The surface this nanobody covers, on a VapC family toxin of a type II toxin-antitoxin system from an unclassified Methylocystis, is mostly helical with a few loop residues. It mixes aromatic and aliphatic side chains with several acidic ones, and has an arginine and a lysine close by.

Target sequence: MSLVLDSSVALAYCFDEEITPQILATFDRVIDEGIVVPSLWRYEVANVLALAERRGRVTLGFPKIAFDRFEKISIVLDEESDEQAWTTTIRLAALYNLTVYDAAYLELAQRRRLPLATLDAALAQAARVAGVETLI

Starting nanobody: QVQLVESGGGLVQPGGSLRLSCVDSRSILMFFSVNWYRQAPGKERELVAALRLDESTNYADSVKGRFTISRDNAKNTVYLQMRDLKPEDTAVYYCNLTGLLAGSTTPWGQGTQVTVSS

In silico complex, binder last:
Amino acid sequence: MSLVLDSSVALAYCFDEEITPQILATFDRVIDEGIVVPSLWRYEVANVLALAERRGRVTLGFPKIAFDRFEKISIVLDEESDEQAWTTTIRLAALYNLTVYDAAYLELAQRRRLPLATLDAALAQAARVAGVETLI
Amino acid sequence: QVQLVESGGGLVQPGGSLRLSCVDSRSILMFFSVNWYRQAPGKERELVAALRLDESTNYADSVKGRFTISRDNAKNTVYLQMRDLKPEDTAVYYCNLTGLLAGSTTPWGQGTQVTVSS
């Protein structure tokens, strides 16, 4: 069974100092079962890695290494997420005091009845209140 | 849980070479930094070589220039190529996914014995 993975969890694998037992357990599941993400996910991952490279946090060329590794995971782009942005997603953002970007993950997980993995405490709390299983 | 298995150890003469292998049955090694450690009798376990996610490497001073860590993602294997072996390299060698998160990583495996003797 797939899961919704927000970019915060995916990026924790890219930075060794951020890896925890929960992150390792979640990634083991990600490799086995794949992920479902909104289209913004790829841009979020790319943006963080590009900034990390520019600022010297990672070596030159690291983003390509990370992208190549992510491409070996089953990544399904949810085609309905964009259609929800101005309806359900913005309402969830208002209801739980989330950014619209964070609410997109909550909307997707709720609509597909999938568990959500996130390191963002506000998103995780909102997911639990909304009846979405959280993995972290 | 992921299980790591070390192999490739043996008895070798000084100046000889060995290549150690670290494999796992879940094919996840390519997604993590991998470290090699060794423990000689009566000594504490020490970091020998590290292969980070960005493919950068780090070596203990005692092995720098003689040991090379690498990975083959197609075989899901991390190697420690040891050249110009010396008696002081005699130890049990272990691989593990992280040293910085020691309480949160895979359990230590059985290791592989390397013995360098004349």

Residues are numbered sequentially along each chain, rather than by an antibody scheme. Every structure and every change in binding described here comes from prediction, not from measurement. The starting design cannot be placed on the target with any certainty.

## Trial 1: F32I

F32I exchanges an aromatic ring in the binder's CDR1 for a branched aliphatic side chain. With the complex unsettled, F32 has no contacts we can assign. The variant ranks about the same as the start and is not kept. Its placement is equally uncertain, so we learn little about the position.

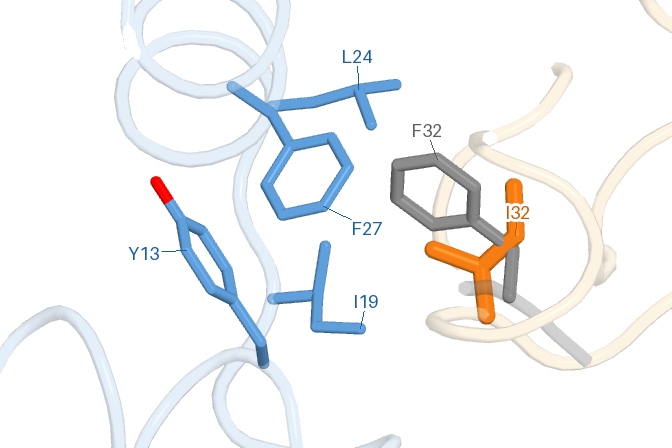
F32I beside target Y13, I19, L24 and F27, with the old side chain gray, the new one orange and target residues blue. Only one of the repeated predictions is pictured each time, with dashes for its possible hydrogen bonds; a bond that most other predictions lack is treated as absent in the text.

## Trial 2: D54I/E55W

D54I/E55W makes two acidic CDR2 residues hydrophobic, neither having a known partner yet. The pair ranks lower, and the starting design stays. There is still no dependable model of the complex, so contacts cannot explain the drop.

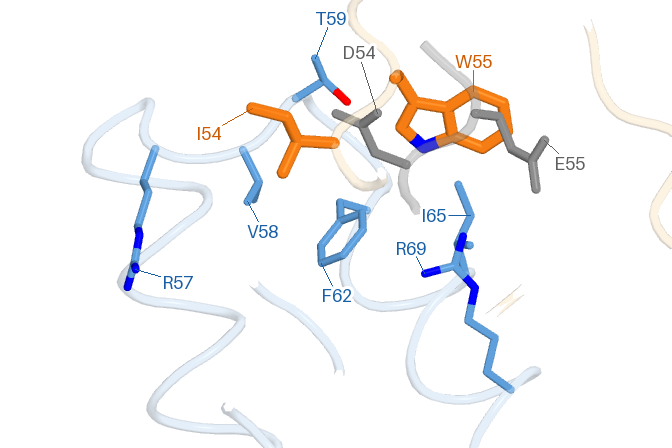
D54I/E55W with target R57, V58, T59, F62, I65 and R69.

## Trial 3: R26K

In CDR1, R26K swaps one positive side chain for another, again with no established contacts to begin from. This design ranks higher and becomes the best design so far. The nanobody now takes up a defined position, with K26 lying against target D28 and forming a salt bridge to target D32. A positive charge suits these acids, but arginine has one too, and the contacts do not say why lysine is preferred.

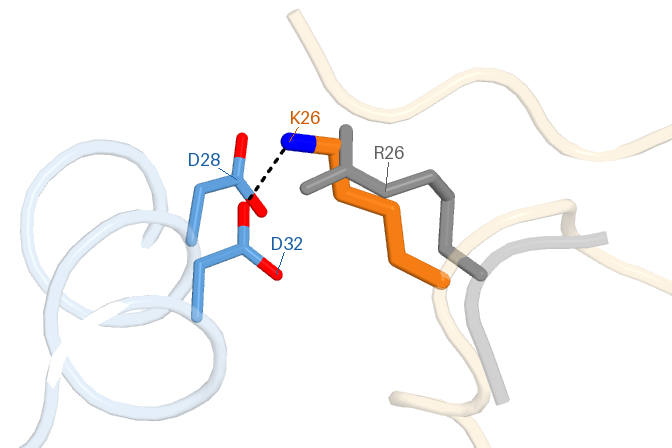
R26K with target D28 and D32.

## Trial 4: F32V/D54M

Binder F32 now rests among target Y13, I19, L24 and F27, while binder D54 hydrogen-bonds to target T59. F32V/D54M shrinks the first and makes the second nonpolar. The result ranks lower and is dropped. The binding mode becomes uncertain again. Valine may be too small for the hydrophobic patch, and methionine is a poor replacement for a hydrogen-bonding carboxylate, but we cannot separate the two effects.

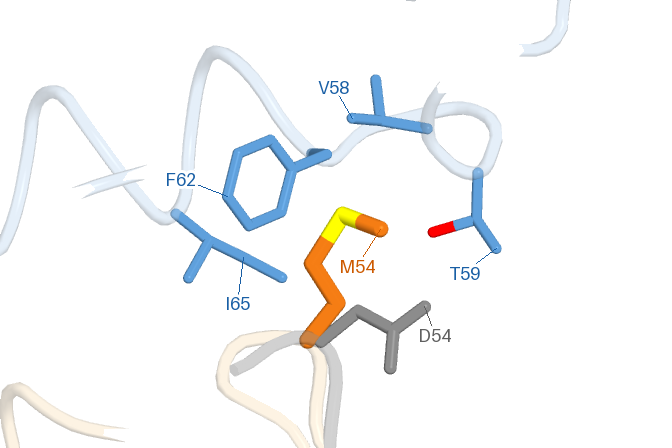
D54M, with the variant laid onto the earlier design's pose, near target V58, T59, F62 and I65.

## Trial 5: M30E

M30E puts an acid in CDR1, where the methionine touches target K72 and makes a backbone hydrogen bond to target R69. The ranking hardly moves, and M30 stays. Glutamate preserves both interactions and adds a salt bridge to K72. Perhaps that bridge only repays the cost of taking the charges out of water.

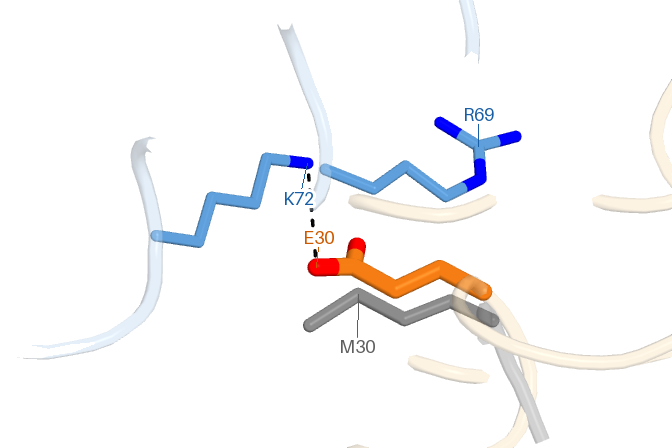
M30E with target R69 and K72.

## Trial 6: T98G/L100P

T98G/L100P alters CDR3, where T98 leans on target D16 and L100 on target E17. The variant ranks far higher, and both substitutions are carried forward. G98 has no persistent contact and P100 only grazes D16, while in CDR2 L53 trades its packing against target R69 for target F15. Such sparse new contacts hardly explain so large a gain. Glycine permits unusual backbone angles and proline restricts them, so together they may favor a better-fitting loop shape.

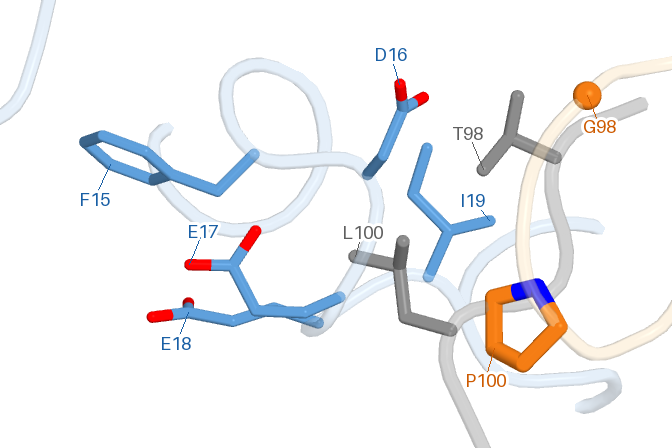
T98G/L100P with target F15, D16, E17, E18 and I19.

## Trial 7: F32E

F32E replaces the CDR1 ring that sits against target Y13, I19, L24 and F27 with a carboxylate. It ranks far lower and is discarded. The nanobody can no longer be placed reliably. As this substitution comes alone, the loss belongs to position 32: presumably the patch needs hydrophobic cover and offers nothing to compensate a buried charge.

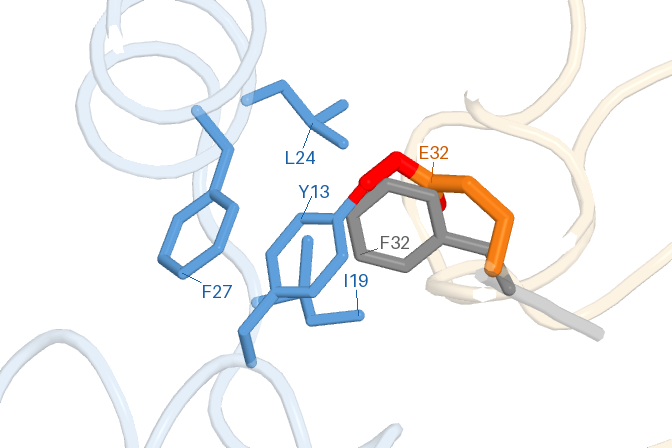
F32E with target Y13, I19, L24 and F27.

## Trial 8: M30I/S33R

M30I/S33R changes the CDR1 methionine beside target R69 and K72, and the serine that hydrogen-bonds to target D16. This pair ranks far lower, leaving the best design so far unchanged. I30 keeps the methionine's contacts, but R33 merely lies against D16, without the hydrogen bond. CDR2 contacts shift too: L53 leaves target F15 and D16, R52 forms a salt bridge with D16, and D54 meets target F62. I suspect arginine is too bulky at position 33, although it is not tested alone.

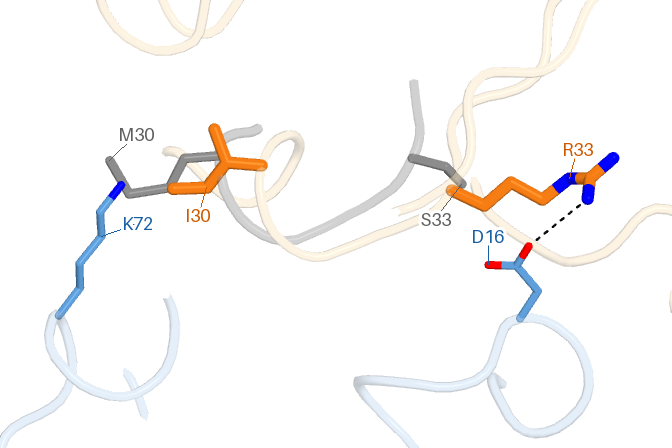
M30I/S33R with target D16 and K72.

## Trial 9: A102L/S104G

Neither A102 nor S104 in CDR3 makes a lasting contact with the target, and A102L/S104G enlarges one while trimming the other. The design ranks higher and takes over as the best design so far. L102 reaches target I19, T20, P21 and L24, and its neighbor L101 now lies along target E17, E18 and I19. G104 remains out of contact. Leucine probably covers nonpolar surface that alanine cannot reach, though the glycine may also help the loop settle.

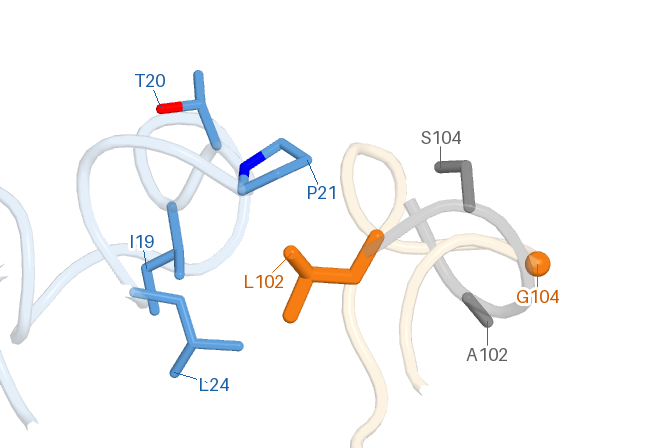
A102L/S104G with target I19, T20, P21 and L24.

## Trial 10: F31N/F32L

F31N/F32L removes both CDR1 rings. F31 nestles against target F27, I31, R69 and I73, and F32 against target Y13, I19, L24 and F27. The variant ranks far lower and is not kept. N31 touches only Y13 and R69, while L32 holds its old partners except F27. Binder I28 also loses F27, and a new contact between binder V2 and target L24 does not make up the difference. Uncovering F27 and the nearby isoleucines is a plausible cause.

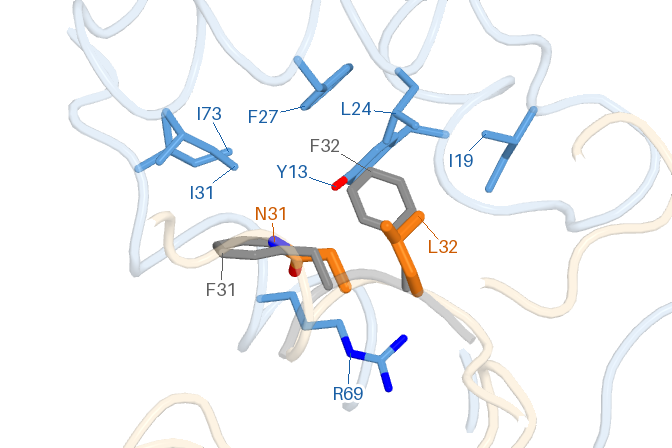
F31N/F32L with target Y13, I19, L24, F27, I31, R69 and I73.

## Trial 11: L101F/T105G

In CDR3, L101 runs along target E17, E18, I19 and T20, and T105 touches target P21. With L101F/T105G the design ranks lower, so both original residues stay. F101 retains only I19 and T20, and G105 makes no regular contact. A rigid ring may follow this stretch less well than leucine does, but the lost threonine could also contribute.

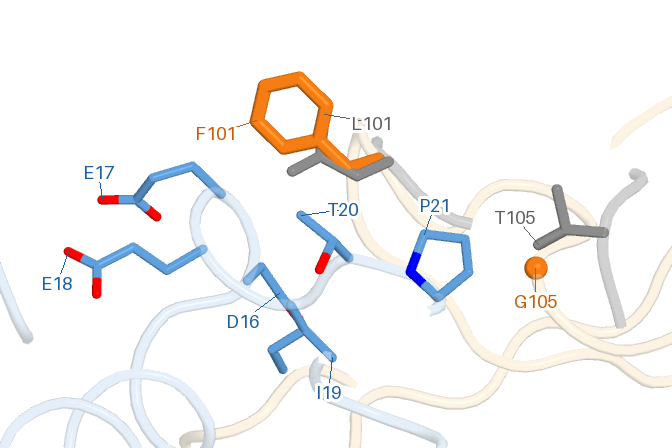
L101F/T105G with target D16, E17, E18, I19, T20 and P21.

## Trial 12: I28M

I28M gives CDR1 a longer, unbranched side chain where isoleucine meets target F27. It ranks level with the best design so far, which is retained. Methionine meets F27 as well, and binder F31 picks up target K72. Either hydrophobic shape seems adequate here.

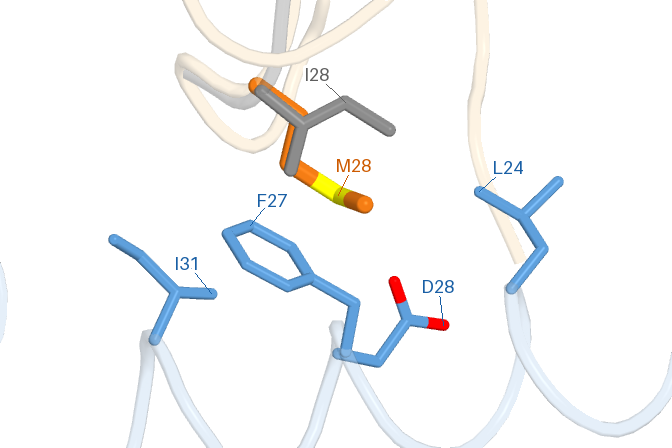
I28M with target L24, F27, D28 and I31.

## Trial 13: L101K

L101K brings a positive charge to the CDR3 position alongside target E17, E18, I19 and T20. The ranking is essentially unchanged, and leucine stays. K101 touches E17 and T20 and hydrogen-bonds to the E17 backbone, while binder F32 loses target Y13. The new polar interaction may offset the lost packing. Despite the neighboring acids, no salt bridge appears.

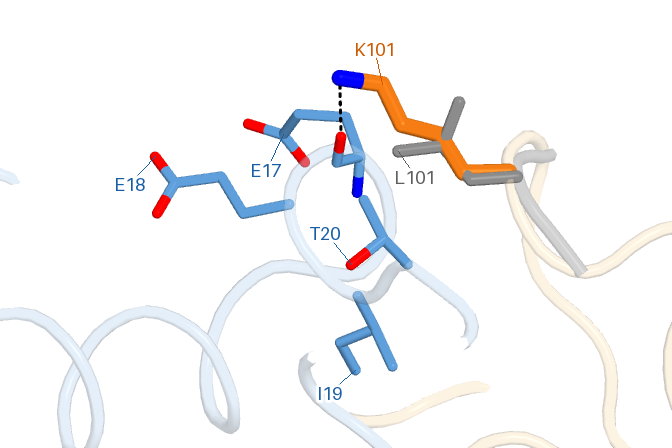
L101K with target E17, E18, I19 and T20.

## Trial 14: D54L/L101V

Binder D54 hydrogen-bonds to target T59 and rests against T59 and F62, while binder L101 spans target E17 to T20. D54L/L101V ranks far lower and is set aside. L54 touches T59, F62 and I65 without the hydrogen bond, and V101 falls out of steady contact. Binder L53 loses target F15 and D16, and binder L102 loses T20. A backbone hydrogen bond from binder V2 to target D28 and a salt bridge from binder R52 to target D16 do not rescue it. The missing polar anchor, valine's short reach, or both may be responsible.

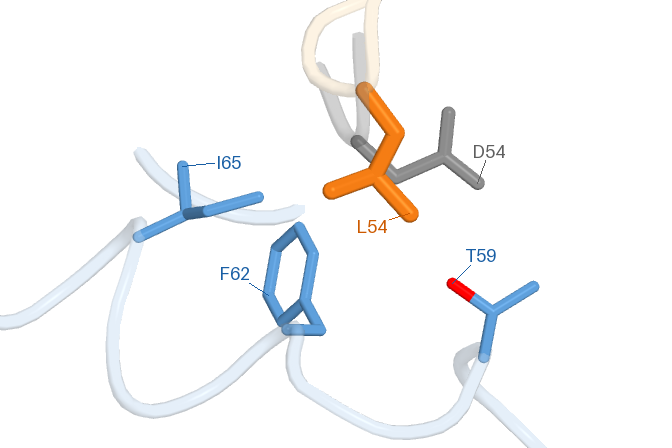
D54L with target T59, F62 and I65.

## Trial 15: F31M/P100K

F31M/P100K replaces the CDR1 ring against target F27, I31, R69 and I73, and the CDR3 proline against target D16. The outcome is a far lower ranking, and neither substitution is kept. M31 holds F27 and R69 but loses both isoleucines. K100 touches E17 instead of D16, and further along CDR3, L101 leaves target I19 and T20 and L102 leaves P21. That fits the idea that proline organizes the loop, although poorer packing at position 31 could matter as much.

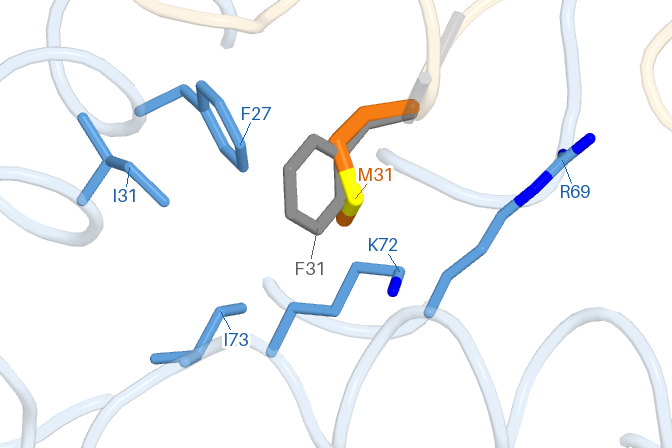
F31M with target F27, I31, R69, K72 and I73.

## Trial 16: L101K/T106G

L101K/T106G again replaces the leucine along target E17 to T20, along with a CDR3 threonine that just brushes target L24. The variant ranks about the same and is not adopted. K101 repeats its backbone hydrogen bond to E17 and its contacts with E17 and T20. G106 has no stable partner, and binder T105 loses target P21, suggesting that these threonine contacts count for little.

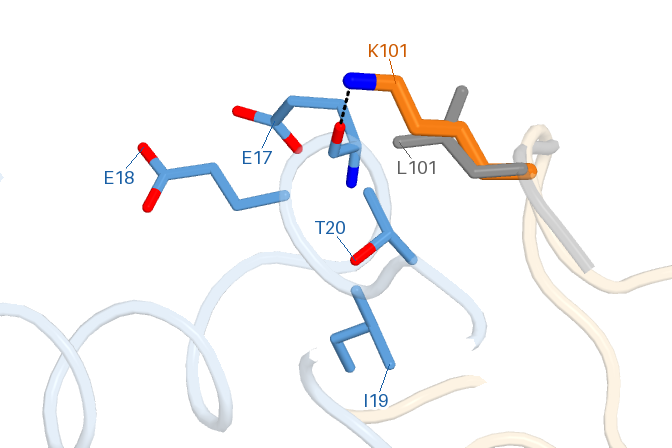
L101K with target E17, E18, I19 and T20.

## Trial 17: R52F/L101K

R52F/L101K combines the same replacement of the leucine beside target E17 to T20 with a ring in CDR2, where R52 has no consistent partner. It ranks neither higher nor lower, so nothing is carried forward. K101 behaves as before, and F52 only skims target D16. Position 52 appears peripheral in this binding mode.

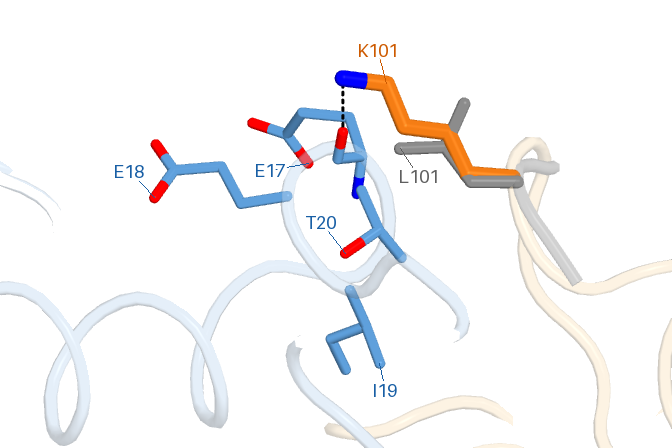
L101K with target E17, E18, I19 and T20.

## Trial 18: F31R

F31R puts a long, charged side chain where the CDR1 ring meets target F27, I31, R69 and I73. It ranks far lower and is rejected. The model loses any well-defined placement. Arginine would bring a positive charge onto a hydrophobic patch next to target R69, which probably adds repulsion to the loss of aromatic packing.

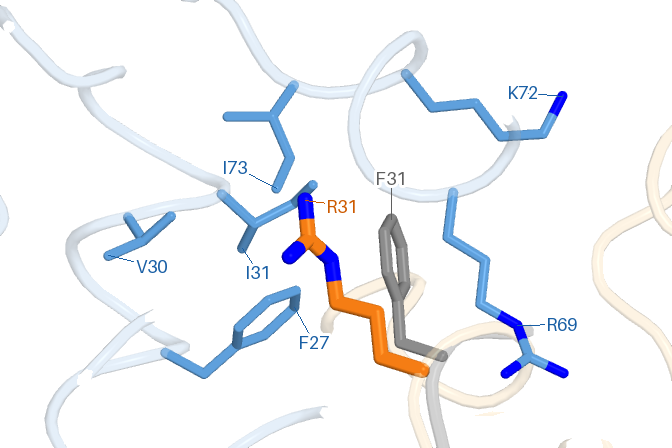
F31R, with the variant laid onto the earlier design's pose, near target F27, V30, I31, R69, K72 and I73.

## What this target wants from a binder

The best design overall comes from trial 9 and carries R26K/T98G/L100P/A102L/S104G. It ranks far higher than the start, and its interface is predicted with confidence.

Final nanobody: QVQLVESGGGLVQPGGSLRLSCVDSKSILMFFSVNWYRQAPGKERELVAALRLDESTNYADSVKGRFTISRDNAKNTVYLQMRDLKPEDTAVYYCNLGGPLLGGTTPWGQGTQVTVSS

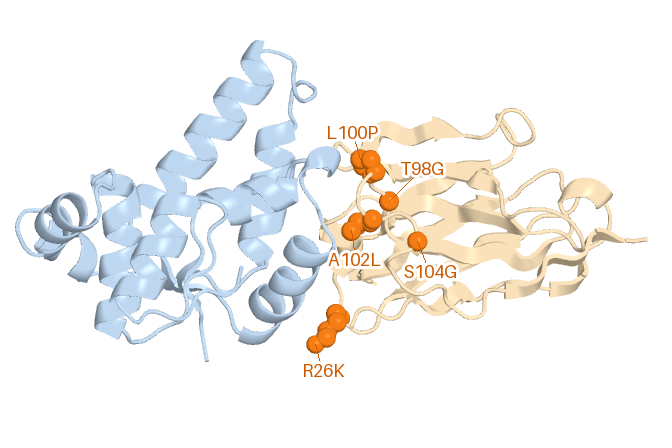
The whole final complex, with the target pale blue, the binder pale orange and side chains that differ from the start as orange spheres.

The predictions favor a pair of aromatic residues in CDR1, with F31 against target F27, I31, R69 and I73, and F32 against target Y13, I19, L24 and F27. In CDR3 they favor G98 with P100, probably for loop shape, and L102 with G104, the leucine covering target I19 to P21 and L24. Position 101 accepts leucine or lysine, perhaps because both can reach target E17.

Around this core, the favored design keeps K26 paired with target D32, a small S33 hydrogen-bonded to target D16, and D54 hydrogen-bonded to target T59. Binder L53 covers target C14 to D16 and F62, and binder E55 forms a salt bridge with target R69. Positions 28, 30, 52 and 106 each tolerate a substitution without gain.

The clearest thing to avoid is charge in place of either CDR1 ring. Smaller residues at 31 and 32, arginine at 33, hydrophobic residues at 54, lysine at 100, and valine or phenylalanine at 101 also look unfavorable, though those drops all come from paired substitutions. An extra salt bridge is no guarantee of better predicted binding, least of all when it comes at the expense of the hydrophobic fit.